# Mutating a nanobody against a halobacterial acetyltransferase

The only tryptophan in the target sequence, set in a helix, is the most distinctive residue of this site on a GCN5 family acetyltransferase from Halobacteria. The binder was a 118-residue nanobody. All structures and binding effects here were computed from modelled interfaces, not measured.

Target: MHVRDATTDDAEAVRSVHSESITELGPEGYAEPQVAAWARGCESADYSSVIENEETEFVVAEDEGTVVAFGSATLESPEEYEATVEAEVTGVYVHPSVSRTGVGSAVLSEIERRMRDRDTHALGLSASLNAVSFYEKHGYERVKEYTHEFSSSKSTGVTGTVIEMKKEL

Starting nanobody: QVQLVESGGGLVQAGGSLRLSCAASGSISFINEVGWYRQAPGKERELVAAIGIFTGTKYYADSVKGRFTISRDNAKNTVYLQMNSLKPEDTAVYYCAAKHNLIPRTYWGQGTQVTVSS

Predicted starting complex, target first:
């Protein structure tokens, strides 16, 4: 297993990891309707555009030629955050088959290393409930909770709690 | 960061039409869906219409089906809501909202007032 830059050839593998991670791990924090609405968003996402974004660090974990995880961060500070941060972790997602094997930690550590290399020392993120303990274990602190609406393209009113978190590197 | 700027609201007589625009700027590669919400005084904010940026899939609330059309400009940074056959019940502040594709975040515009008089 090694962590590398994503390319647009990885886009469909990233979609699969994203969707399967939500579907299989999301129930640790959300009810079935919430998980279904959340996972449905993956159908509409353009991963190639995010991977190509010059302000984004986007990495994949590859194990024996198979993408099993991805992570991303941007050098922008979201206005919505209560915390003062310099960049945002925009995702760490792990395929269920390698969950709790240290792959997520490896992806997050590489993202954090890249942010330090860019002279960035304060990171924020919005954690789904199923991921809060993972981020706390890696030194992230809760800032506030807020309500997110998971899907609007085919349904409305399916919401869930998410947690703003921060870490100083 | 994504900024959304709504325009096109105003005062119109019942049966008339308006076209709302939502111009997006900033880190728009993260946007997977854009929607129009509305909020009338004393009421909850409600979804009116939405479009998937990658898929082009459209959604309409039952109250506006057949009267409103959501579309995206070929320039790729502007979403429109064409509102026809307007009724006094459509009076509200209309908000553009964009959903992030990787994290549970929605970006909101400041809103544009639509007032439909009889």

Numbering is sequential along each chain, not by an antibody scheme. Each candidate added nanobody mutations to the baseline, the best design so far.

## T57Q and P104V

Thr57 in CDR2 grazed target Lys154. Pro104 in CDR3 rested against target Ser126, His148 and Val162, its backbone hydrogen-bonding to Tyr146 and His148. Predicted binding was far weaker. No reliable pose emerged, leaving the cause open.

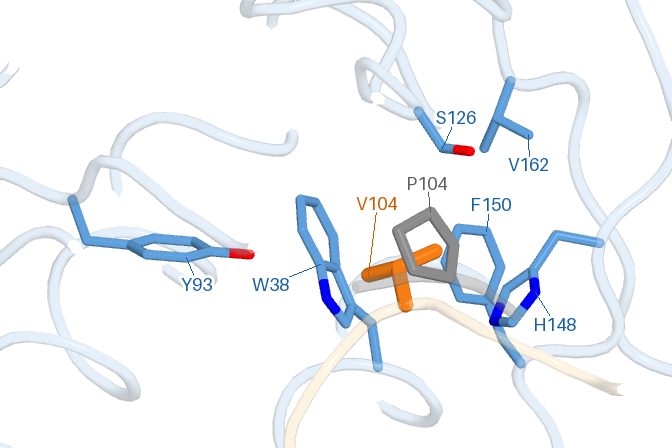
P104V near target Trp38, Ser126 and His148, with the old side chain gray, the new orange and target residues blue. These views use one predicted model apiece and draw its polar contacts as dashes; the description keeps to bonds found in a majority of the models.

## S27V, S29Q and K99R

In CDR1, Ser27 hydrogen-bonded to target Glu76 and Ser29 to Asn53; in CDR3, Lys99 bonded to the target's Glu149 backbone. The set was predicted to diminish binding. Valine cannot replace a hydroxyl's hydrogen bond, but an uncertain pose prevented assigning blame.

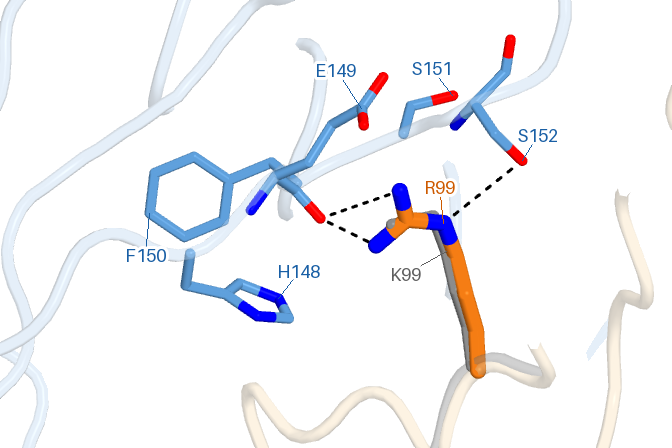
K99R beside target Glu149 and Ser151.

## F30V, K99L and P104Y

Phe30 lay against target Val50, Thr56 and Thr74, Lys99 bonded to Glu149, and Pro104 met Ser126, His148 and Val162. This candidate was predicted to be strongly deleterious. Its placement was too doubtful to reveal why.

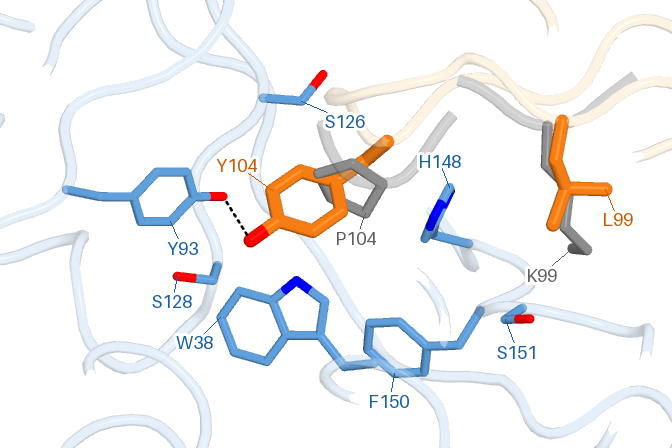
P104Y and K99L near target Trp38, His148 and Phe150.

## Y59R, I103L and R105N

Tyr59 touched target Ser153, and Ile103 touched Thr90. Arg105 formed a salt bridge with target Glu88 and hydrogen bonds with Tyr81 and Ser126. Predicted binding became much weaker, with no dependable pose. Losing the salt bridge may have contributed in this setting.

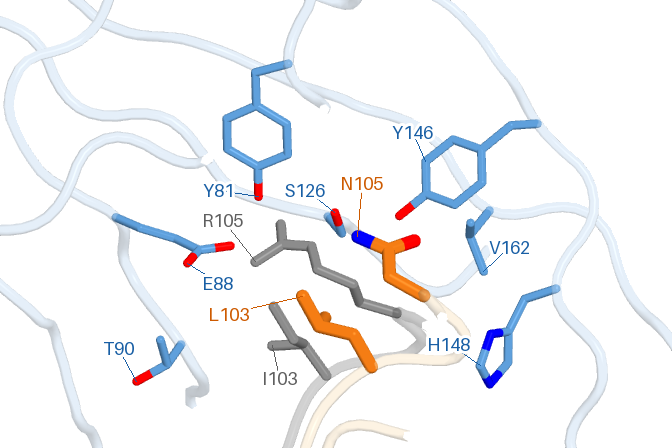
R105N and I103L, laid onto the earlier pose, near target Glu88 and Thr90.

## S29G and N101K

Ser29 contacted target Ser49 and Asn53, while Asn101 leaned on Ala45. The pair was predicted to diminish binding sharply. Glycine removes a hydroxyl and lysine adds length and charge, but no trustworthy pose distinguished these effects.

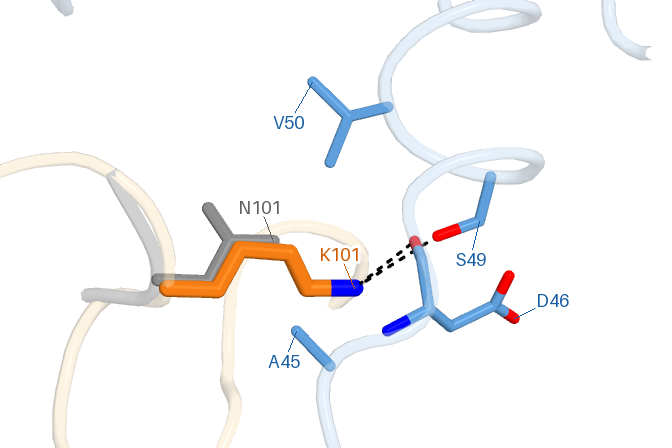
N101K near target Ala45 and Asp46.

## F54K, Y59E and T106Y

Phe54 covered target Ser44, Ala45 and Asp46, Tyr59 touched Ser153, and Thr106 brushed His148. The combination was predicted to be deleterious.

Lys54 gained a salt bridge with target Glu12 but approached the like-charged Arg15. Glu59 bonded to target Ser153 and Tyr106 to Ser151, while nanobody Lys99 lost its bond to Glu149. Repulsion and lost contacts may have outweighed the gains.

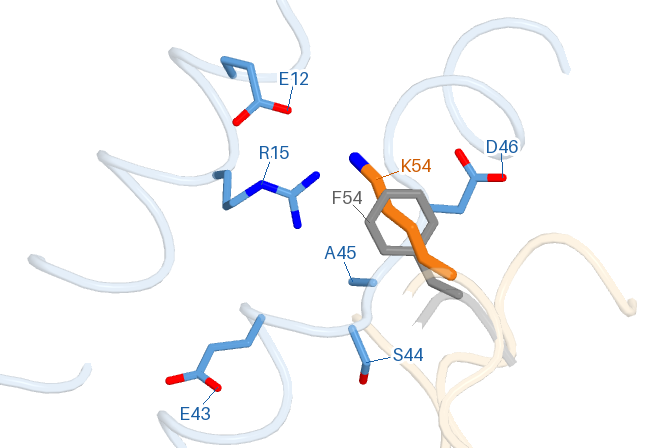
F54K near target Glu12, Arg15 and Ser44.

## N101D and L102R

Asn101 touched target Ala45; Leu102 nestled against Tyr47 and Thr90. Predicted binding was far weaker, and the pose was unresolved. Plausibly, aspartate was repelled by target Asp46, or arginine suited leucine's largely nonpolar surroundings poorly.

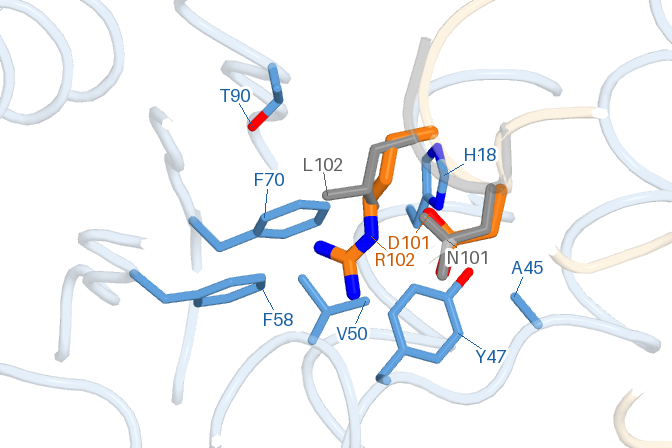
L102R and N101D, laid onto the earlier pose, near target Ala45, Tyr47 and Phe58.

## F30I and P104F

Phe30 contacted target Val50, Thr56 and Thr74, and Pro104 sat against Ser126, His148 and Val162. These mutations were predicted to boost binding, and both entered the baseline.

Ile30 only skimmed target Asn53. Phe104 kept proline's packing partners and also reached target Trp38, Ala127, Ser128 and Phe150. Filling this aromatic pocket probably helped, although the mutation was not isolated. Nanobody Lys99 and Arg105 also gained salt bridges to target Glu149 and Glu80, respectively.

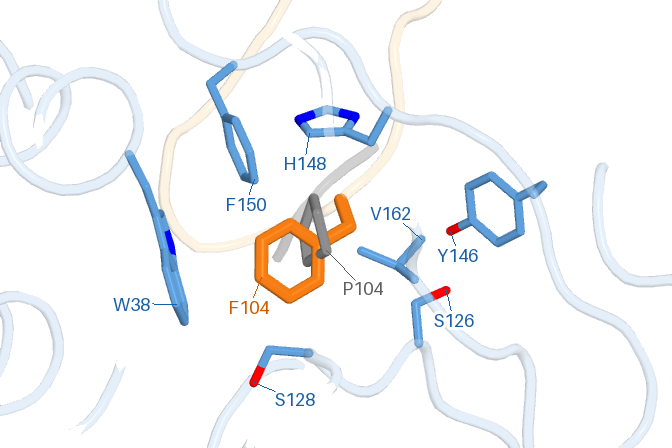
P104F among target Trp38, His148, Phe150 and Val162.

## K99R and R105A

Lys99 paired with target Glu149, and Arg105 with Glu80 and Glu88. The candidate was predicted to be highly deleterious. Alanine could not preserve those salt bridges, a possible cost here, though no credible pose confirmed it.

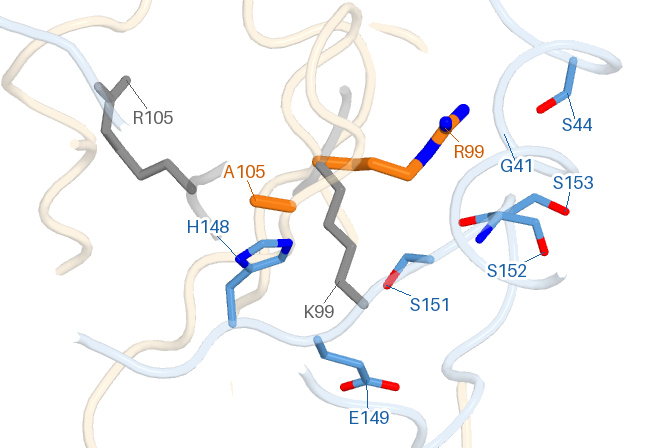
K99R and R105A, with target His148, Glu149 and Ser151.

## N32Y and F54L

Asn32 hydrogen-bonded to target Ser44, and Phe54 spanned Ser44 through Asp46. The changes were predicted to be roughly neutral and were not kept. Tyr32 lay against target Gly41, Ser44 and Ser151, while Leu54 retained only Ser44, so gains and losses perhaps cancelled.

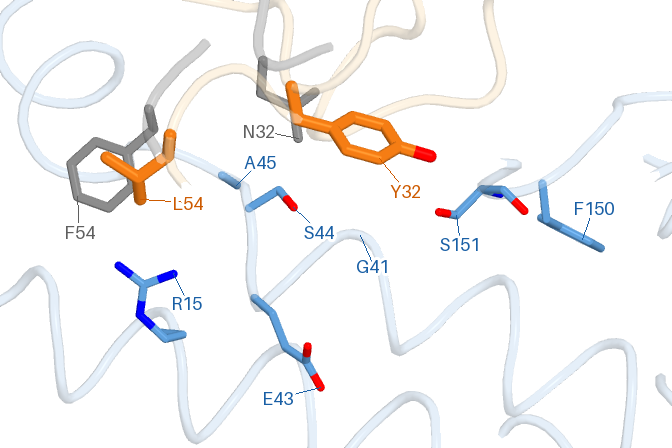
N32Y and F54L around target Gly41, Ser44 and Ala45.

## S27T and I30L

Ser27 bonded to target Glu76, while Ile30 scarcely reached Asn53. Predicted binding was essentially unchanged, and the baseline stood. Thr27 made no lasting contact and Leu30 met target Val50, suggesting that this edge tolerated conservative changes.

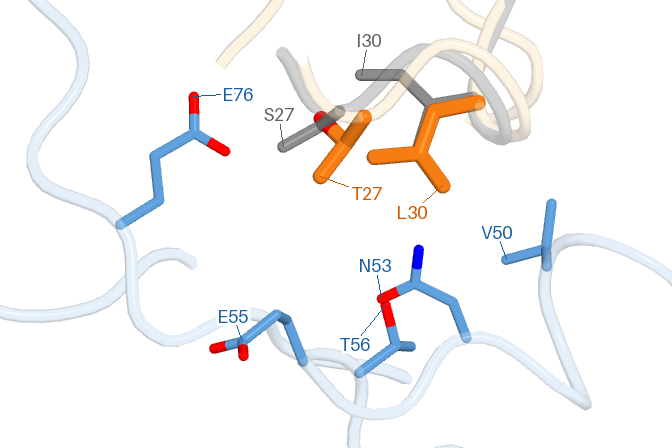
S27T and I30L near target Val50, Asn53 and Glu76.

## R105G and T106S

Arg105 touched target Pro78 and paired with Glu80 and Glu88; Thr106 grazed His148. The mutations were predicted to diminish binding greatly. No convincing pose resulted, though glycine may have loosened CDR3 besides removing its salt bridges at this position.

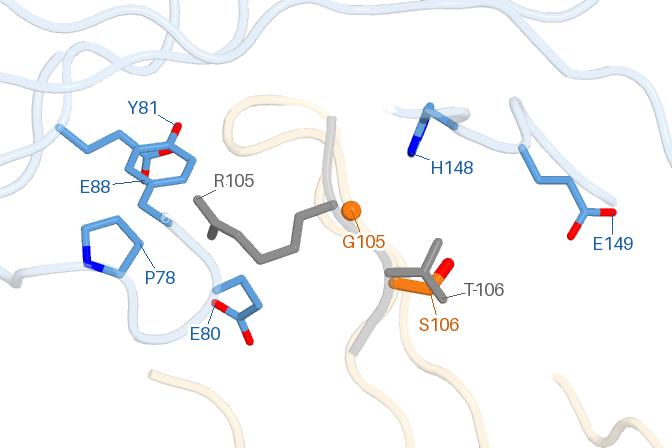
R105G and T106S, laid onto the earlier pose, near target Glu80, Glu88 and His148.

## S29H and T106Y

Ser29 hydrogen-bonded to target Asn53, and Thr106 lightly touched His148. Predicted binding was much weaker.

His29 lost that bond. Tyr106 bonded to the backbone of target Glu149 and Phe150, but nanobody Tyr37 and Lys99 lost interactions with Glu149. Both candidates carrying Tyr106 disturbed Lys99, suggesting that the ring competed with existing contacts.

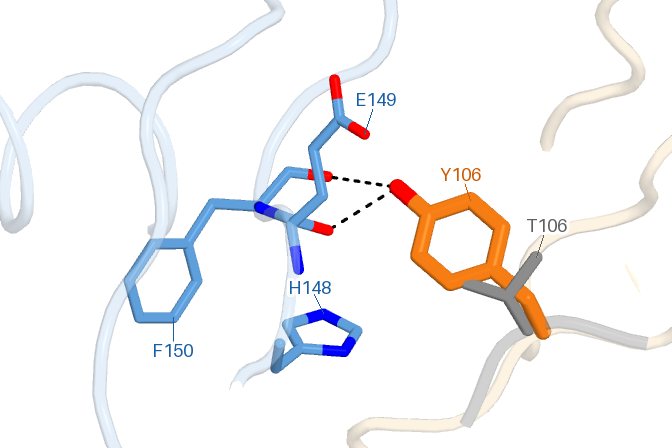
T106Y beside target His148, Glu149 and Phe150.

## G52I and K99R

Gly52 in CDR2 had no lasting contact, while Lys99 engaged the side chain and backbone of target Glu149. The pair was predicted to be beneficial and was carried forward.

Ile52 reached target Ser44, and Arg99 kept the salt bridge while touching Ser151. Nanobody Asn32 gained bonds to the target's Ser44 and Asp46 backbone, perhaps helping offset bonds lost to Ser152 and Glu149. K99R had appeared in weaker candidates, so its accompanying mutations evidently mattered.

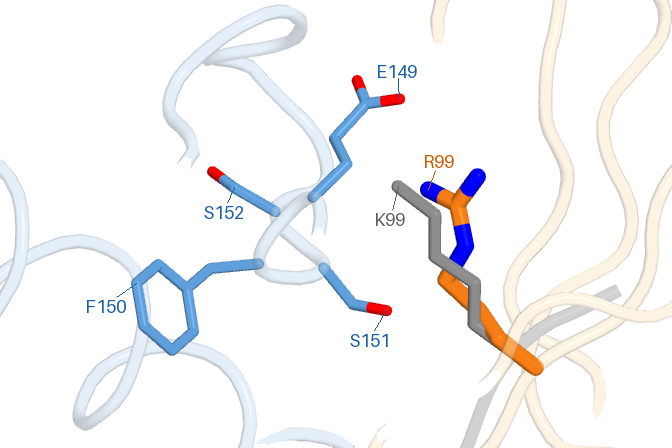
K99R near target Glu149 and Ser151.

## I103S, R105A and T106N

Ile103 rested on target Thr90, Arg105 paired with Glu80 and Glu88, and Thr106 had no persistent partner. Predicted binding was stronger, and all three joined the baseline.

The pose shifted. Ser103 hydrogen-bonded to target Glu88, Ala105 fitted against Pro78, Glu80 and Tyr81, and Asn106 formed a backbone-to-backbone bond with Glu80. Earlier candidates lacking Arg105 had fared poorly; here, serine's bond and the new backbone pairing may have compensated.

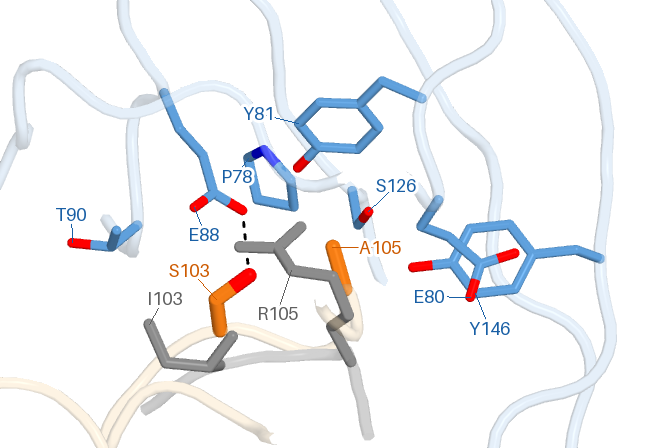
R105A and I103S near target Pro78, Tyr81, Glu88 and Thr90.

## N32Y, F54Y and N106D

Asn32 bonded to the backbone of target Ser44, Phe54 covered Ala45 and Asp46, and Asn106 paired with the Glu80 backbone. The set was predicted to be severely deleterious.

Both tyrosines contacted target Ser44. Asp106 kept a backbone bond but brought negative charge beside target Glu80. Since N32Y had earlier been part of a neutral pair, this repulsion was a plausible, though unisolated, cause.

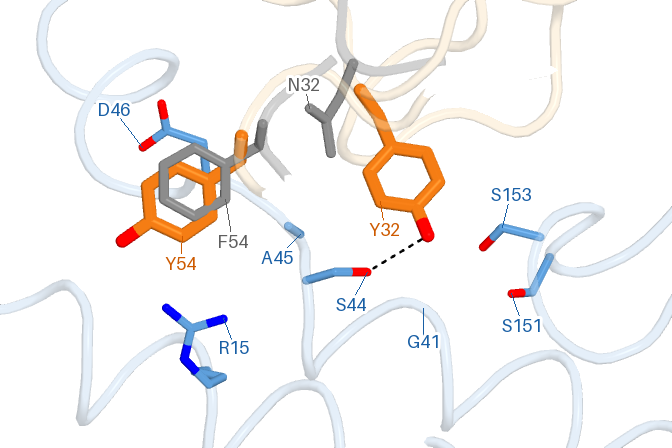
N32Y and F54Y near target Ser44, Ala45 and Asp46.

## Y59P and R99P

Tyr59 lay along the target loop carrying Ser151, Ser152, Ser153 and Thr156. Arg99 touched target His148 and bonded to the Glu149 backbone. The prolines were predicted to diminish binding. Pro59 merely brushed the loop and Pro99 lost contact, probably because proline lacks both reach and hydrogen-bond donors.

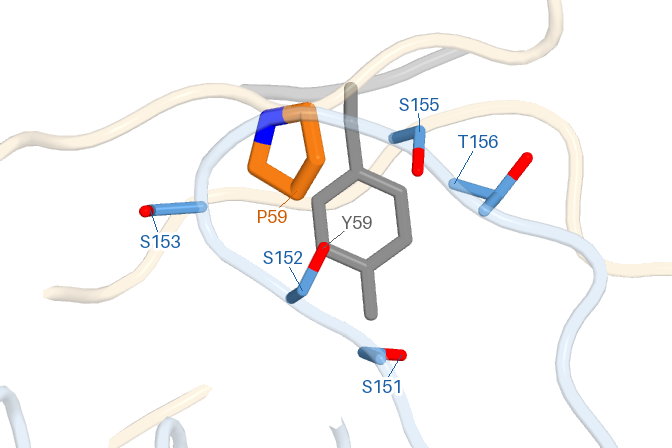
Y59P beside target Ser151, Ser153 and Thr156.

## What the predictions favor

The best design carried F30I, G52I, K99R, I103S, P104F, R105A and T106N. Its predicted binding was far stronger than the starting nanobody's, with a confidently modelled interface.

Final nanobody: QVQLVESGGGLVQAGGSLRLSCAASGSISIINEVGWYRQAPGKERELVAAIIIFTGTKYYADSVKGRFTISRDNAKNTVYLQMNSLKPEDTAVYYCAARHNLSFANYWGQGTQVTVSS

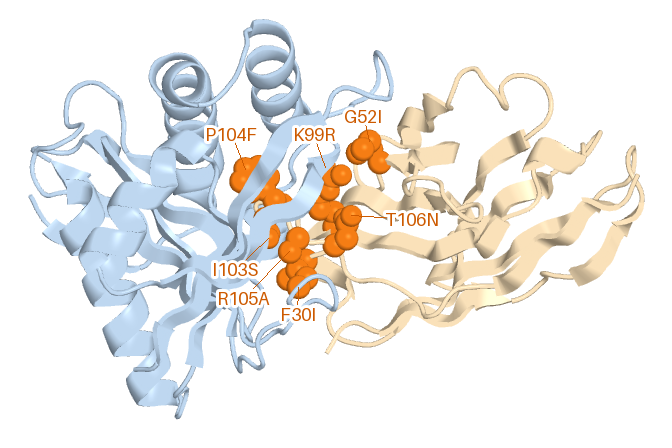
The final complex, with target pale blue, nanobody pale orange and mutated side chains as orange spheres.

CDR3 carried the core of the interface. The predictions favored phenylalanine at 104, against target Trp38, His148 and Phe150, and retained nonpolar Leu102 against target Tyr47 and Phe58. They favored a long, positive hydrogen-bond donor at 99, near target Glu149. Small, uncharged Ser103, Ala105 and Asn106 worked as a set along the acidic surface around target Glu80 and Glu88. Outside CDR3, Ser29 bonded to target Asn53, Phe54 covered Ala45 and Asp46, and Tyr59 lined the serine-rich loop.

Because mutations came in groups, the cautions are inferences. The predictions disfavored candidates with new charges at 54, 101 or 102, tyrosine or aspartate at 106, prolines at 59 and 99, or Arg105 removed without compensating changes beside it.